Designing a minibinder against a DUF4261 domain

A phenylalanine stands out on the target, a DUF4261 domain-containing protein from Gammaproteobacteria. It sits on a strand near the start of the chain, where the 87-residue starting minibinder meets it with both a strand and a helix.

Target sequence: MTMLFYGFDKYEVEGVAGVWMRTYGAQAYGLPDFAALAEGHHEGERYSGVFNNILAYLRQSGAAMAAGHTMQIGETTYMKLREPAENEYYLQGPGTTLVAELIESDQVNH

Starting binder: SSINIENPAAIEEEIEELERELAELLAKLPKNSPRYHELEFYAYDDDGNRVRIALTIPSTKDPELIHQIISVALRILERQFELKIAQ

Backbone model:
């Protein structure tokens, strides 16, 4: 049994449409935290499951993820990782944070 | 028999101190805000996640306070897990 202790922070930012969902505390395990901008709170709940699964996989596999990488989160659903933009100061945390954005399947590297 | 890494009573005492610290941090939050942080804290295992602590707190102009609250809540979760192992 592999245990990973981290938090989720779902919040709105003044001047930004949508709801940010981010993990917090993965740096304690040498892992990045993840963030995604959701259209609403229900979509944000879906991202919590996605990020849980990815963090568990990285912890167990020893794999690394970085900006520019693509991850499959469903049969036809993919996300691309990027670094936070300079003006996204509200995503800063104690370690690396990677922003995940949905992409169309025809944009995935094969 | 269990593996006793730490005295369970000592772990319980630390959790009580952390809970007092969390309460003090929460008391520093504004009473009203148009925006909120919905916080959930997980211990993740191979079978999925487990939610142990959930908080909804008003947003603040003090980002360090949010970081402190999250950090203390995570430490409480860790010690609660360690307490479970010690028993």
């Amino acid at each position: 049994m592999t245990m990973l202790f981290y938090g989720f922070d779902k919040y709105e930012v003044e001047g930004v449409a949508g709801v940010w969902m981010r993990t917090y505390g993965a740096q304690a395990y040498g892992l990045p935290d993840f963030a995604a901008l959701a259209e609403g709170h229900h979509e944000g709940e879906r991202y919590s499951g996605v990020f849980n699964n990815i963090l568990a996989y990285l912890r167990q596999s020893g794999a690394a993820m970085a900006a520019g990488h693509t991850m499959q989160i469903g049969e036809t659903t993919y996300m691309k990782l990027r670094e936070p933009a300079e003006n996204e100061y509200y995503l800063q945390g104690p370690g690396t944070t990677l922003v995940a954005e949905l992409i169309e399947s025809d944009q995935v590297n094969h | 028999s269990s593996i006793n890494i730490e005295n369970p009573a000592a772990i319980e005492e630390e959790i009580e101190e952390l809970e007092r610290e969390l309460a003090e941090l929460l008391a520093k939050l504004p009473k009203n805000s148009p925006r909120y942080h919905e916080l959930e804290f997980y211990a993740y295992d191979d079978d999925g996640n487990r939610v142990r602590i959930a908080l909804t707190i008003p947003s603040t102009k003090d980002p360090e306070l949010i970081h402190q609250i999250i950090s203390v809540a995570l430490r409480i979760l860790e010690r609660q897990f360690e307490l479970k192992i010690a028993q």

That residue is the target's Phe5. The binder's first strand pairs with the target backbone from Leu4 to Lys10, while its second helix lies over the target's Met3, Phe5 and Tyr24. All structures and binding outcomes here are a computer model's predictions, not measurements. Each mutant is built on and compared with the baseline, the best design so far.

1. What does E38L do on the paired strand? The binder's Glu38 makes backbone hydrogen bonds with the target's Lys10, rests against it and forms a salt bridge to it. Result: The swap is computed to be strongly unfavorable, and the model finds no reliable complex. Leucine keeps the same backbone, so the likely cost is putting a greasy side chain in place of an acid beside a lysine.

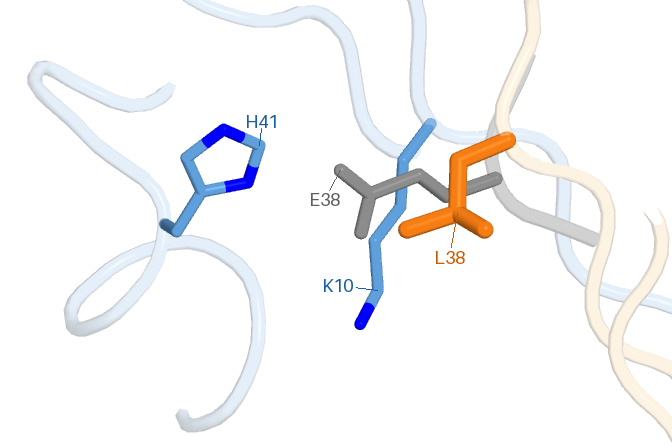
E38L near the target's Lys10 and His41, with the old side chain gray, the new one orange and target residues blue. Throughout, dashed lines are the polar contacts of just the one model drawn; the text counts only contacts that most of the models share.

2. How does the helix respond to L74R? The binder's Leu74 lies against the target's Phe5, Tyr6 and Tyr24. Result: The mutant scores far below the baseline, with no convincing placement on the target. Arginine probably forces a long, charged side chain into an aromatic patch that shuts out water.

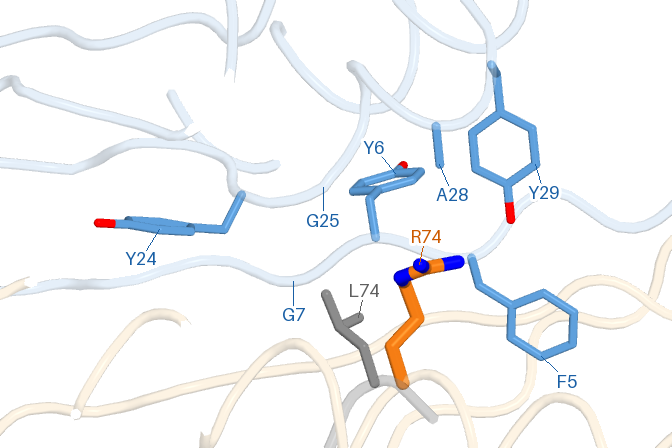
L74R with the target's Phe5, Tyr6 and Tyr24.

3. What comes of exchanging rings with H37F? The binder's strand residue His37 hydrogen-bonds to the target's Asp9 and leans on Asp9 and Tyr11. Result: By the model, this mutant is much less likely to bind, and its position is uncertain. Phenylalanine has no ring nitrogen to offer the aspartate, which suggests that a flat ring alone is not enough.

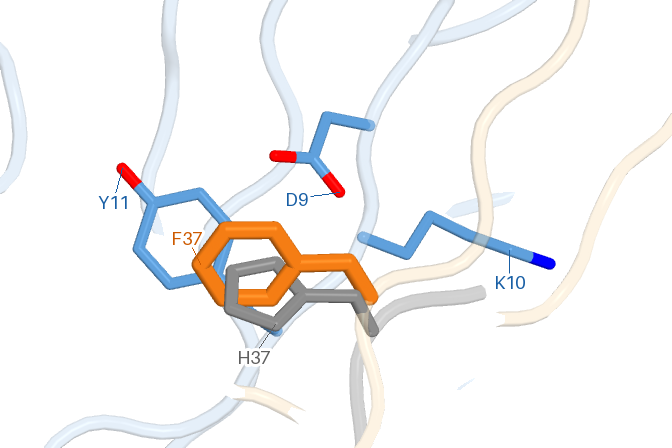
H37F beside the target's Asp9, Lys10 and Tyr11.

4. What about L39H, further along the strand? The binder's Leu39 rests against the target's Asp9. Result: Histidine is computed to be highly unfavorable, leaving no dependable docked structure. A polar ring might seem a natural neighbor for an aspartate, so the contacts don't explain this. Leucine may also help hold the binder's own strand in shape.

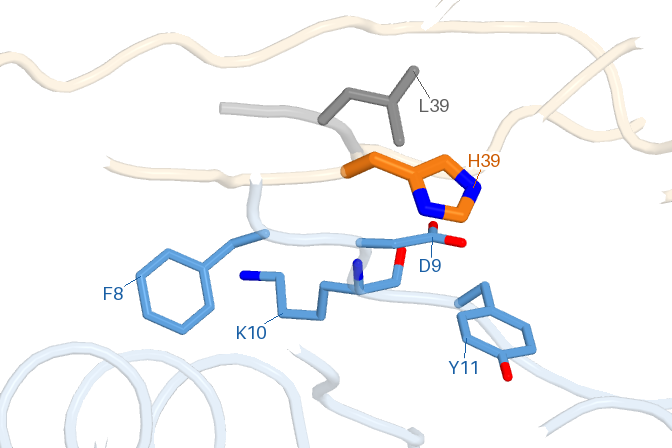
L39H overlaid on the baseline pose, with the target's Phe8 through Tyr11.

5. How does H37D fare? This swap puts an acid where the binder's His37 meets the target's Asp9 and Tyr11. Result: It scores far below the baseline, and the model cannot dock it with confidence. Aspartate would face a like charge on the target's Asp9. Together with the phenylalanine mutant, this suggests the position needs a hydrogen-bond donor.

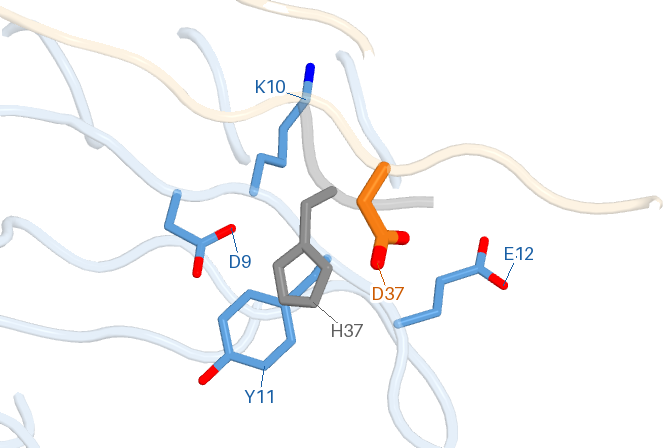
H37D overlaid on the baseline pose, with the target's Asp9 through Glu12.

6. What does R35I do in the loop before the strand? The binder's Arg35 stretches along the target's Glu12, Val13 and Glu14, forming a salt bridge with Glu14. Result: Predicted binding becomes much less likely, and no clear arrangement emerges. Short, nonpolar isoleucine probably lacks both the reach and the positive charge that suit this acidic loop.

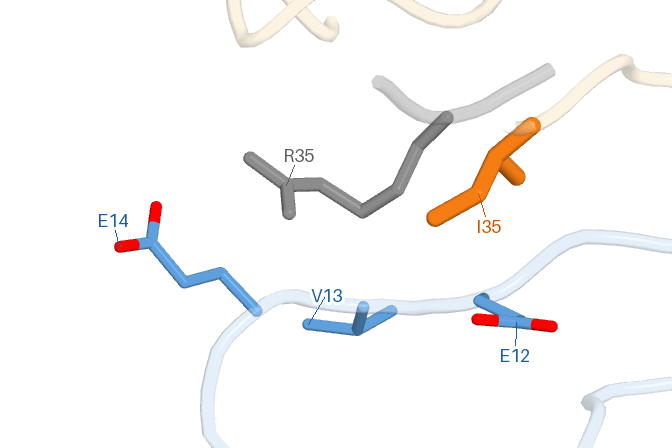
R35I alongside the target's Glu12, Val13 and Glu14.

7. What happens when L39R, H67T and I70L are combined? The binder's Leu39 touches the target's Asp9. On the helix, His67 only grazes the target's Arg22, Tyr24, Gln92 and Gly93, while Ile70 sits on Tyr24. Result: The trio is computed to be very unfavorable, with no trustworthy complex. Replacing the binder's Leu39 was costly before, so it is a suspect, but the swaps cannot be separated.

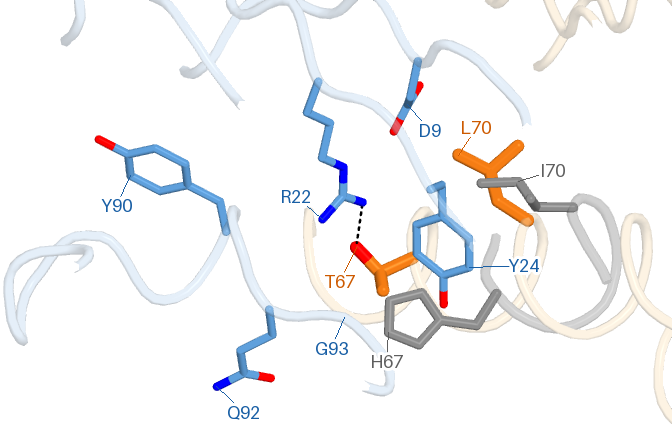
H67T and I70L near the target's Arg22, Tyr24, Gln92 and Gly93.

8. How do the helix swaps S71G, L77K and E78Q play out? The binder's Ser71 brushes the target's Tyr24, while Leu77 and Glu78 both contact its Phe5. Result: This mutant scores far below the baseline and has no secure placement. Lysine may spoil the greasy cover over the target's Phe5, and glycine may loosen the helix, though neither is tested alone.

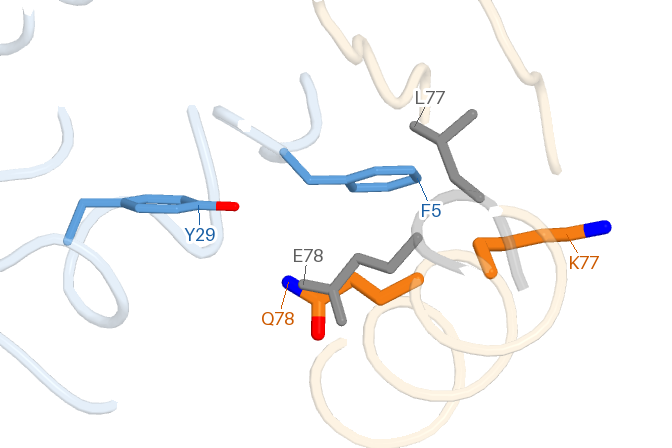
E78Q and L77K with the target's Phe5 and Tyr29.

9. What is the effect of F41E in mid-strand? The binder's Phe41 lies over the target's Gly7. Result: The model rates binding as far less likely and settles on no firm pose. Having no side chain, glycine leaves a space that a ring can fill. Glutamate would probably fill it poorly and bury a charge there.

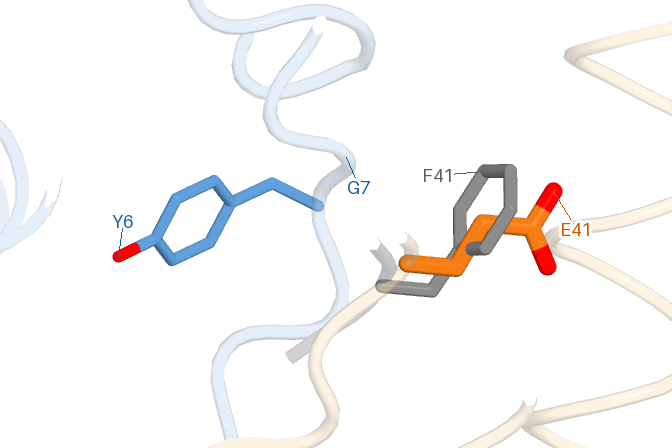
F41E next to the target's Tyr6 and Gly7.

10. What do D47N, H67D and Q80K change? The binder's Asp47 and Gln80 have no lasting contact with the target, and His67 just skims the target's Arg22, Tyr24, Gln92 and Gly93. Result: The mutant scores about level with the baseline and is not kept. The binder's Asp67 gains a salt bridge to the target's Arg22 and a backbone-mediated hydrogen bond with Tyr24, while the other new residues stay clear of the target. New polar contacts need not pay, perhaps because they replace equally good ones with water.

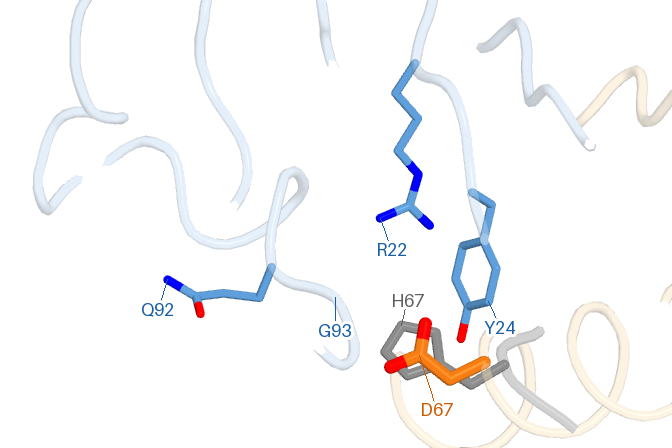
H67D among the target's Arg22, Tyr24, Gln92 and Gly93.

11. How does the set E38M, A43L and F81I do? The binder's Glu38 pairs with the target's Lys10, Ala43 touches its Phe5, and Phe81 touches its Met3. Result: The combination is computed to be strongly unfavorable, and the docking is unreliable. As with E38L, the acid beside the target's Lys10 is gone. Leucine might also crowd the target's Phe5, so no single swap takes the blame.

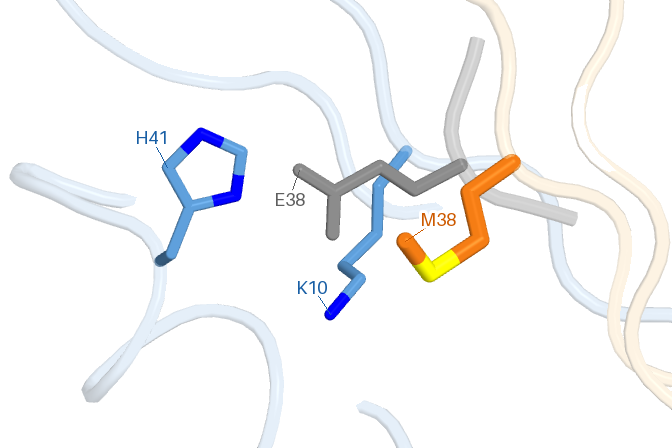
E38M near the target's Lys10 and His41.

12. What follows from Y42H? The binder's Tyr42 shares backbone hydrogen bonds with the target's Tyr6 and lays its ring on Phe8. Result: The mutant scores above the baseline and replaces it. The binder's His42 keeps the backbone pairing and now rests on the target's Tyr6. The binder's Glu40, Phe41 and Tyr44 pick up the target's Phe8, Tyr24 and Phe5 respectively, while Ala43 loses its Phe5 contact. The smaller ring may let the strands settle together more snugly.

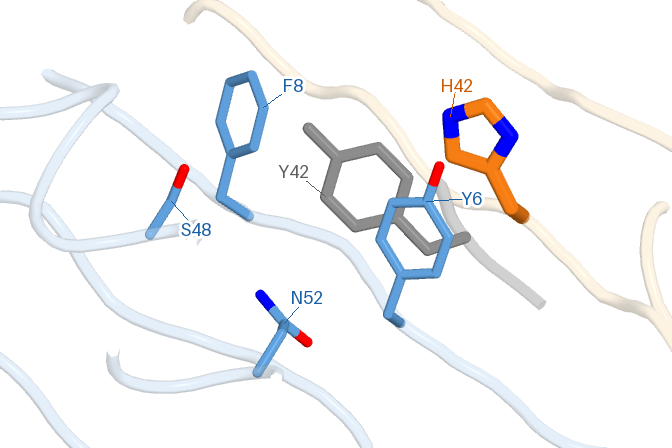
Y42H with the target's Tyr6, Phe8, Ser48 and Asn52.

13. What do E40S, R50P and L74M do together? The binder's Glu40 pairs with the target's Phe8 through the backbone and also leans on it. The binder's Arg50 makes no consistent target contact, and Leu74 covers the target's Phe5 and Tyr24. Result: By the model, binding is less likely. Ser40 keeps only the backbone pairing, Pro50 stays out of contact, and Met74 trades the target's Phe5 for Tyr6. The binder's Tyr44 also loses its backbone bond to the target's Leu4. Thinner packing, or a proline distorting the binder's second strand, could be responsible.

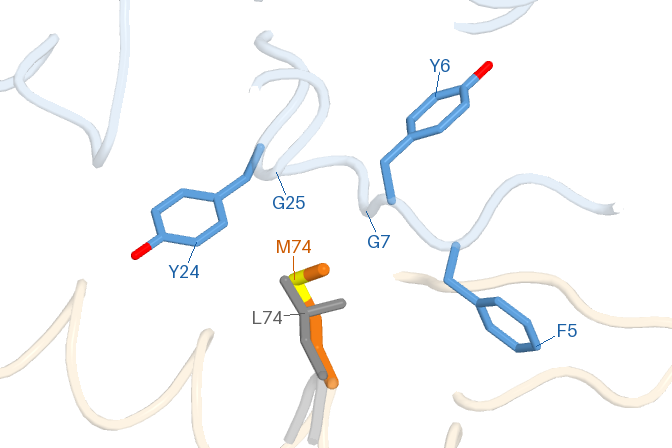
L74M with the target's Phe5, Tyr6 and Tyr24.

14. Where does Y44S lead? The binder's Tyr44 pairs with the backbone of the target's Leu4 and presses against Leu4 and Phe5. Result: The swap is computed to be unfavorable. Serine retains the backbone bond but loses the packing, and the binder's Phe41 and His67 let go of the target's Tyr24. Strand pairing alone seems unable to make up for the missing ring.

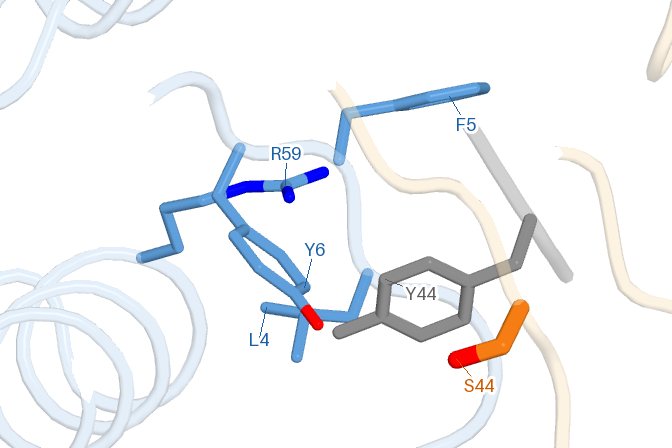
Y44S beside the target's Leu4, Phe5 and Tyr6.

15. How do H42R, A43R and L74M fare? The binder's His42 pairs with and rests on the target's Tyr6, Ala43 touches its Met3, and Leu74 meets its Phe5 and Tyr24. Result: This mutant scores below the baseline. Arg43 reaches the target's Phe5, and Met74 contacts its Phe5, Tyr6 and Tyr24. However, backbone pairing disappears at both binder positions 42 and 44, with Arg42 left only skimming the target. Adjacent arginines may pry the strands apart, though methionine could contribute.

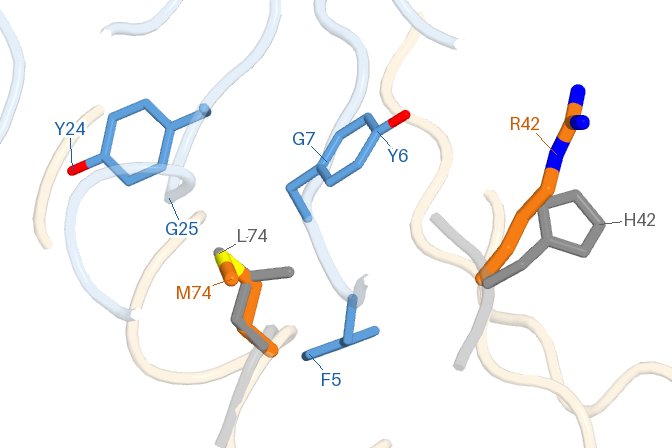
H42R and L74M near the target's Phe5, Tyr6 and Tyr24.

16. What about R35F, L74A and F81W? The binder's Arg35 runs along the target's Glu12 to Glu14, Leu74 covers its Phe5 and Tyr24, and Phe81 meets its Met3. Result: The mutant is much less likely to bind, by the model. Phe35 loses the target's Val13 and Ala74 loses its Tyr24, although Trp81 adds its Met1. Packing also thins at binder positions 40 to 42. An uncharged loop residue and a gap under the helix are both plausible costs.

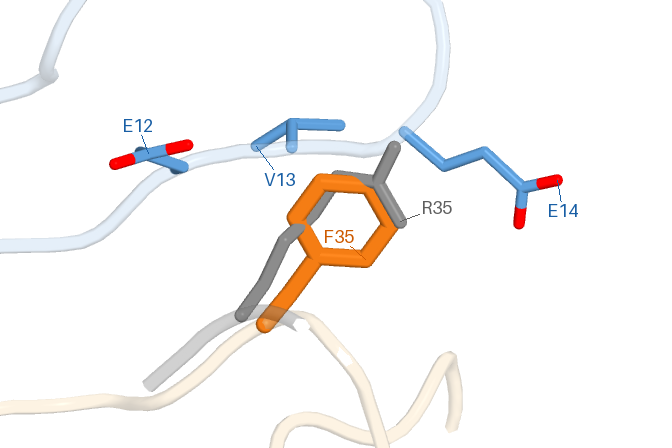
R35F against the target's Glu12, Val13 and Glu14.

17. What comes of E38D, A43G and E78K? The binder's Glu38 pairs with the target's Lys10 and forms a salt bridge to it, but also lies near the like-charged target Glu45. The binder's Ala43 touches the target's Met3, which Glu78 only brushes. Result: The set is computed to be favorable, and all three swaps enter the baseline. Asp38 keeps its backbone pairing and packing with Lys10, shedding both the salt bridge and the close approach to Glu45. Gly43 makes only faint contact, and Lys78 lies on the target's Phe5. The binder's Tyr44 now hydrogen-bonds to the target's Asn52, and its Asp46 extends the pairing to the target's Thr2, though some packing elsewhere is lost. Less repulsion and more room for the strand may both help, but the credit belongs to the group.

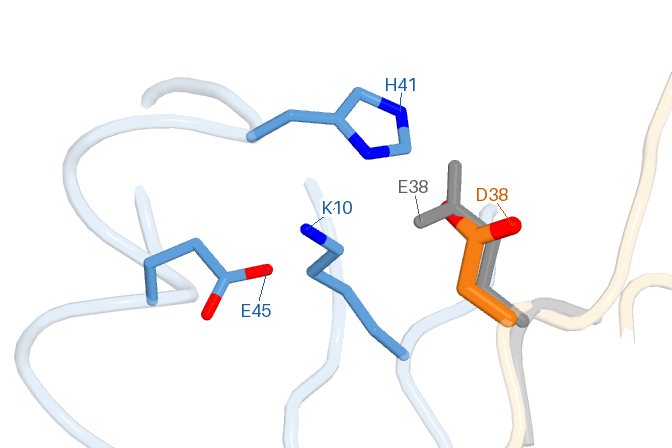
E38D with the target's Lys10, His41 and Glu45.

18. What does I70V do on the helix? The binder's Ile70 sits against the target's Tyr24. Result: The mutant scores above the baseline and is carried forward. Valine keeps that contact, while the binder's His67 gains a hydrogen bond to the backbone of the target's Gln92. The binder's Arg35 and His42 also pick up the target's Val13 and Phe8 respectively. Trimming a methyl group may let the helix seat closer.

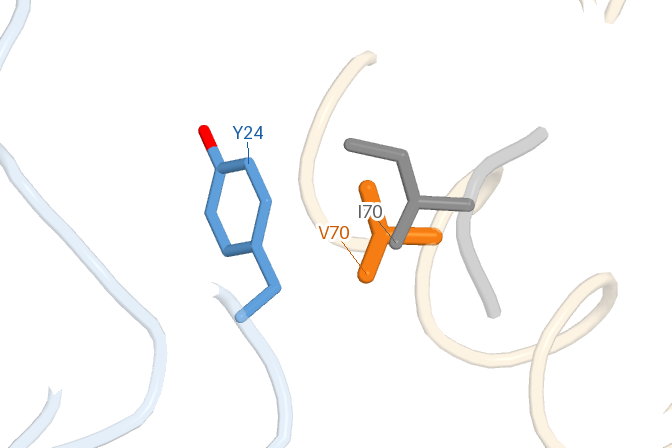
I70V against the target's Tyr24.

The best design overall carries E38D, Y42H, A43G, I70V and E78K. It scores far above the starting binder, and its predicted interface is confident.

Final binder: SSINIENPAAIEEEIEELERELAELLAKLPKNSPRYHDLEFHGYDDDGNRVRIALTIPSTKDPELIHQIVSVALRILKRQFELKIAQ

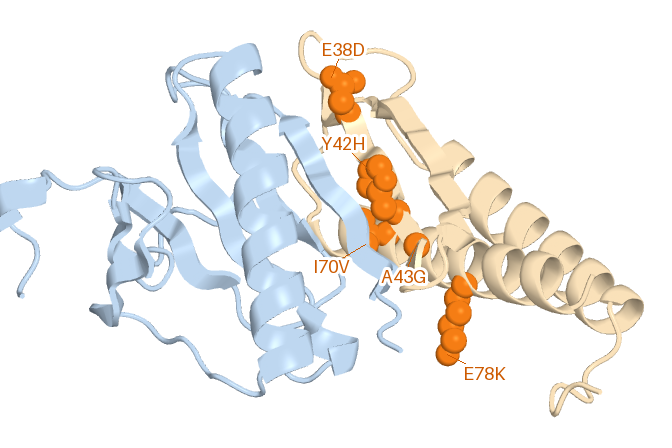
The final complex, with the target pale blue, the binder pale orange and side chains that differ from the start as orange spheres.

For this target, the predictions favor a binder strand paired along the target's Thr2 to Lys10. On the binder, they favor arginine at 35 by the acidic loop, histidine at 37 for the target's Asp9, an acid at 38 by its Lys10, and leucine at 39. Further along, they favor a large ring at 41 over the target's Gly7, a compact ring at 42, a small residue at 43 and tyrosine at 44.

On the binder's helix, the favored pattern is valine at 70 against the target's Tyr24, with Leu74, Leu77, Lys78 and Phe81 covering the target's Met3, Phe5 and Tyr6. The preferences at 43, 77, 78 and 81 are less certain, since those positions change only in combination. The model disfavors charges at binder positions 41 and 74, greasy replacements at 35, 37 and 38, an acid at 37, and side chains that disturb the strand pairing.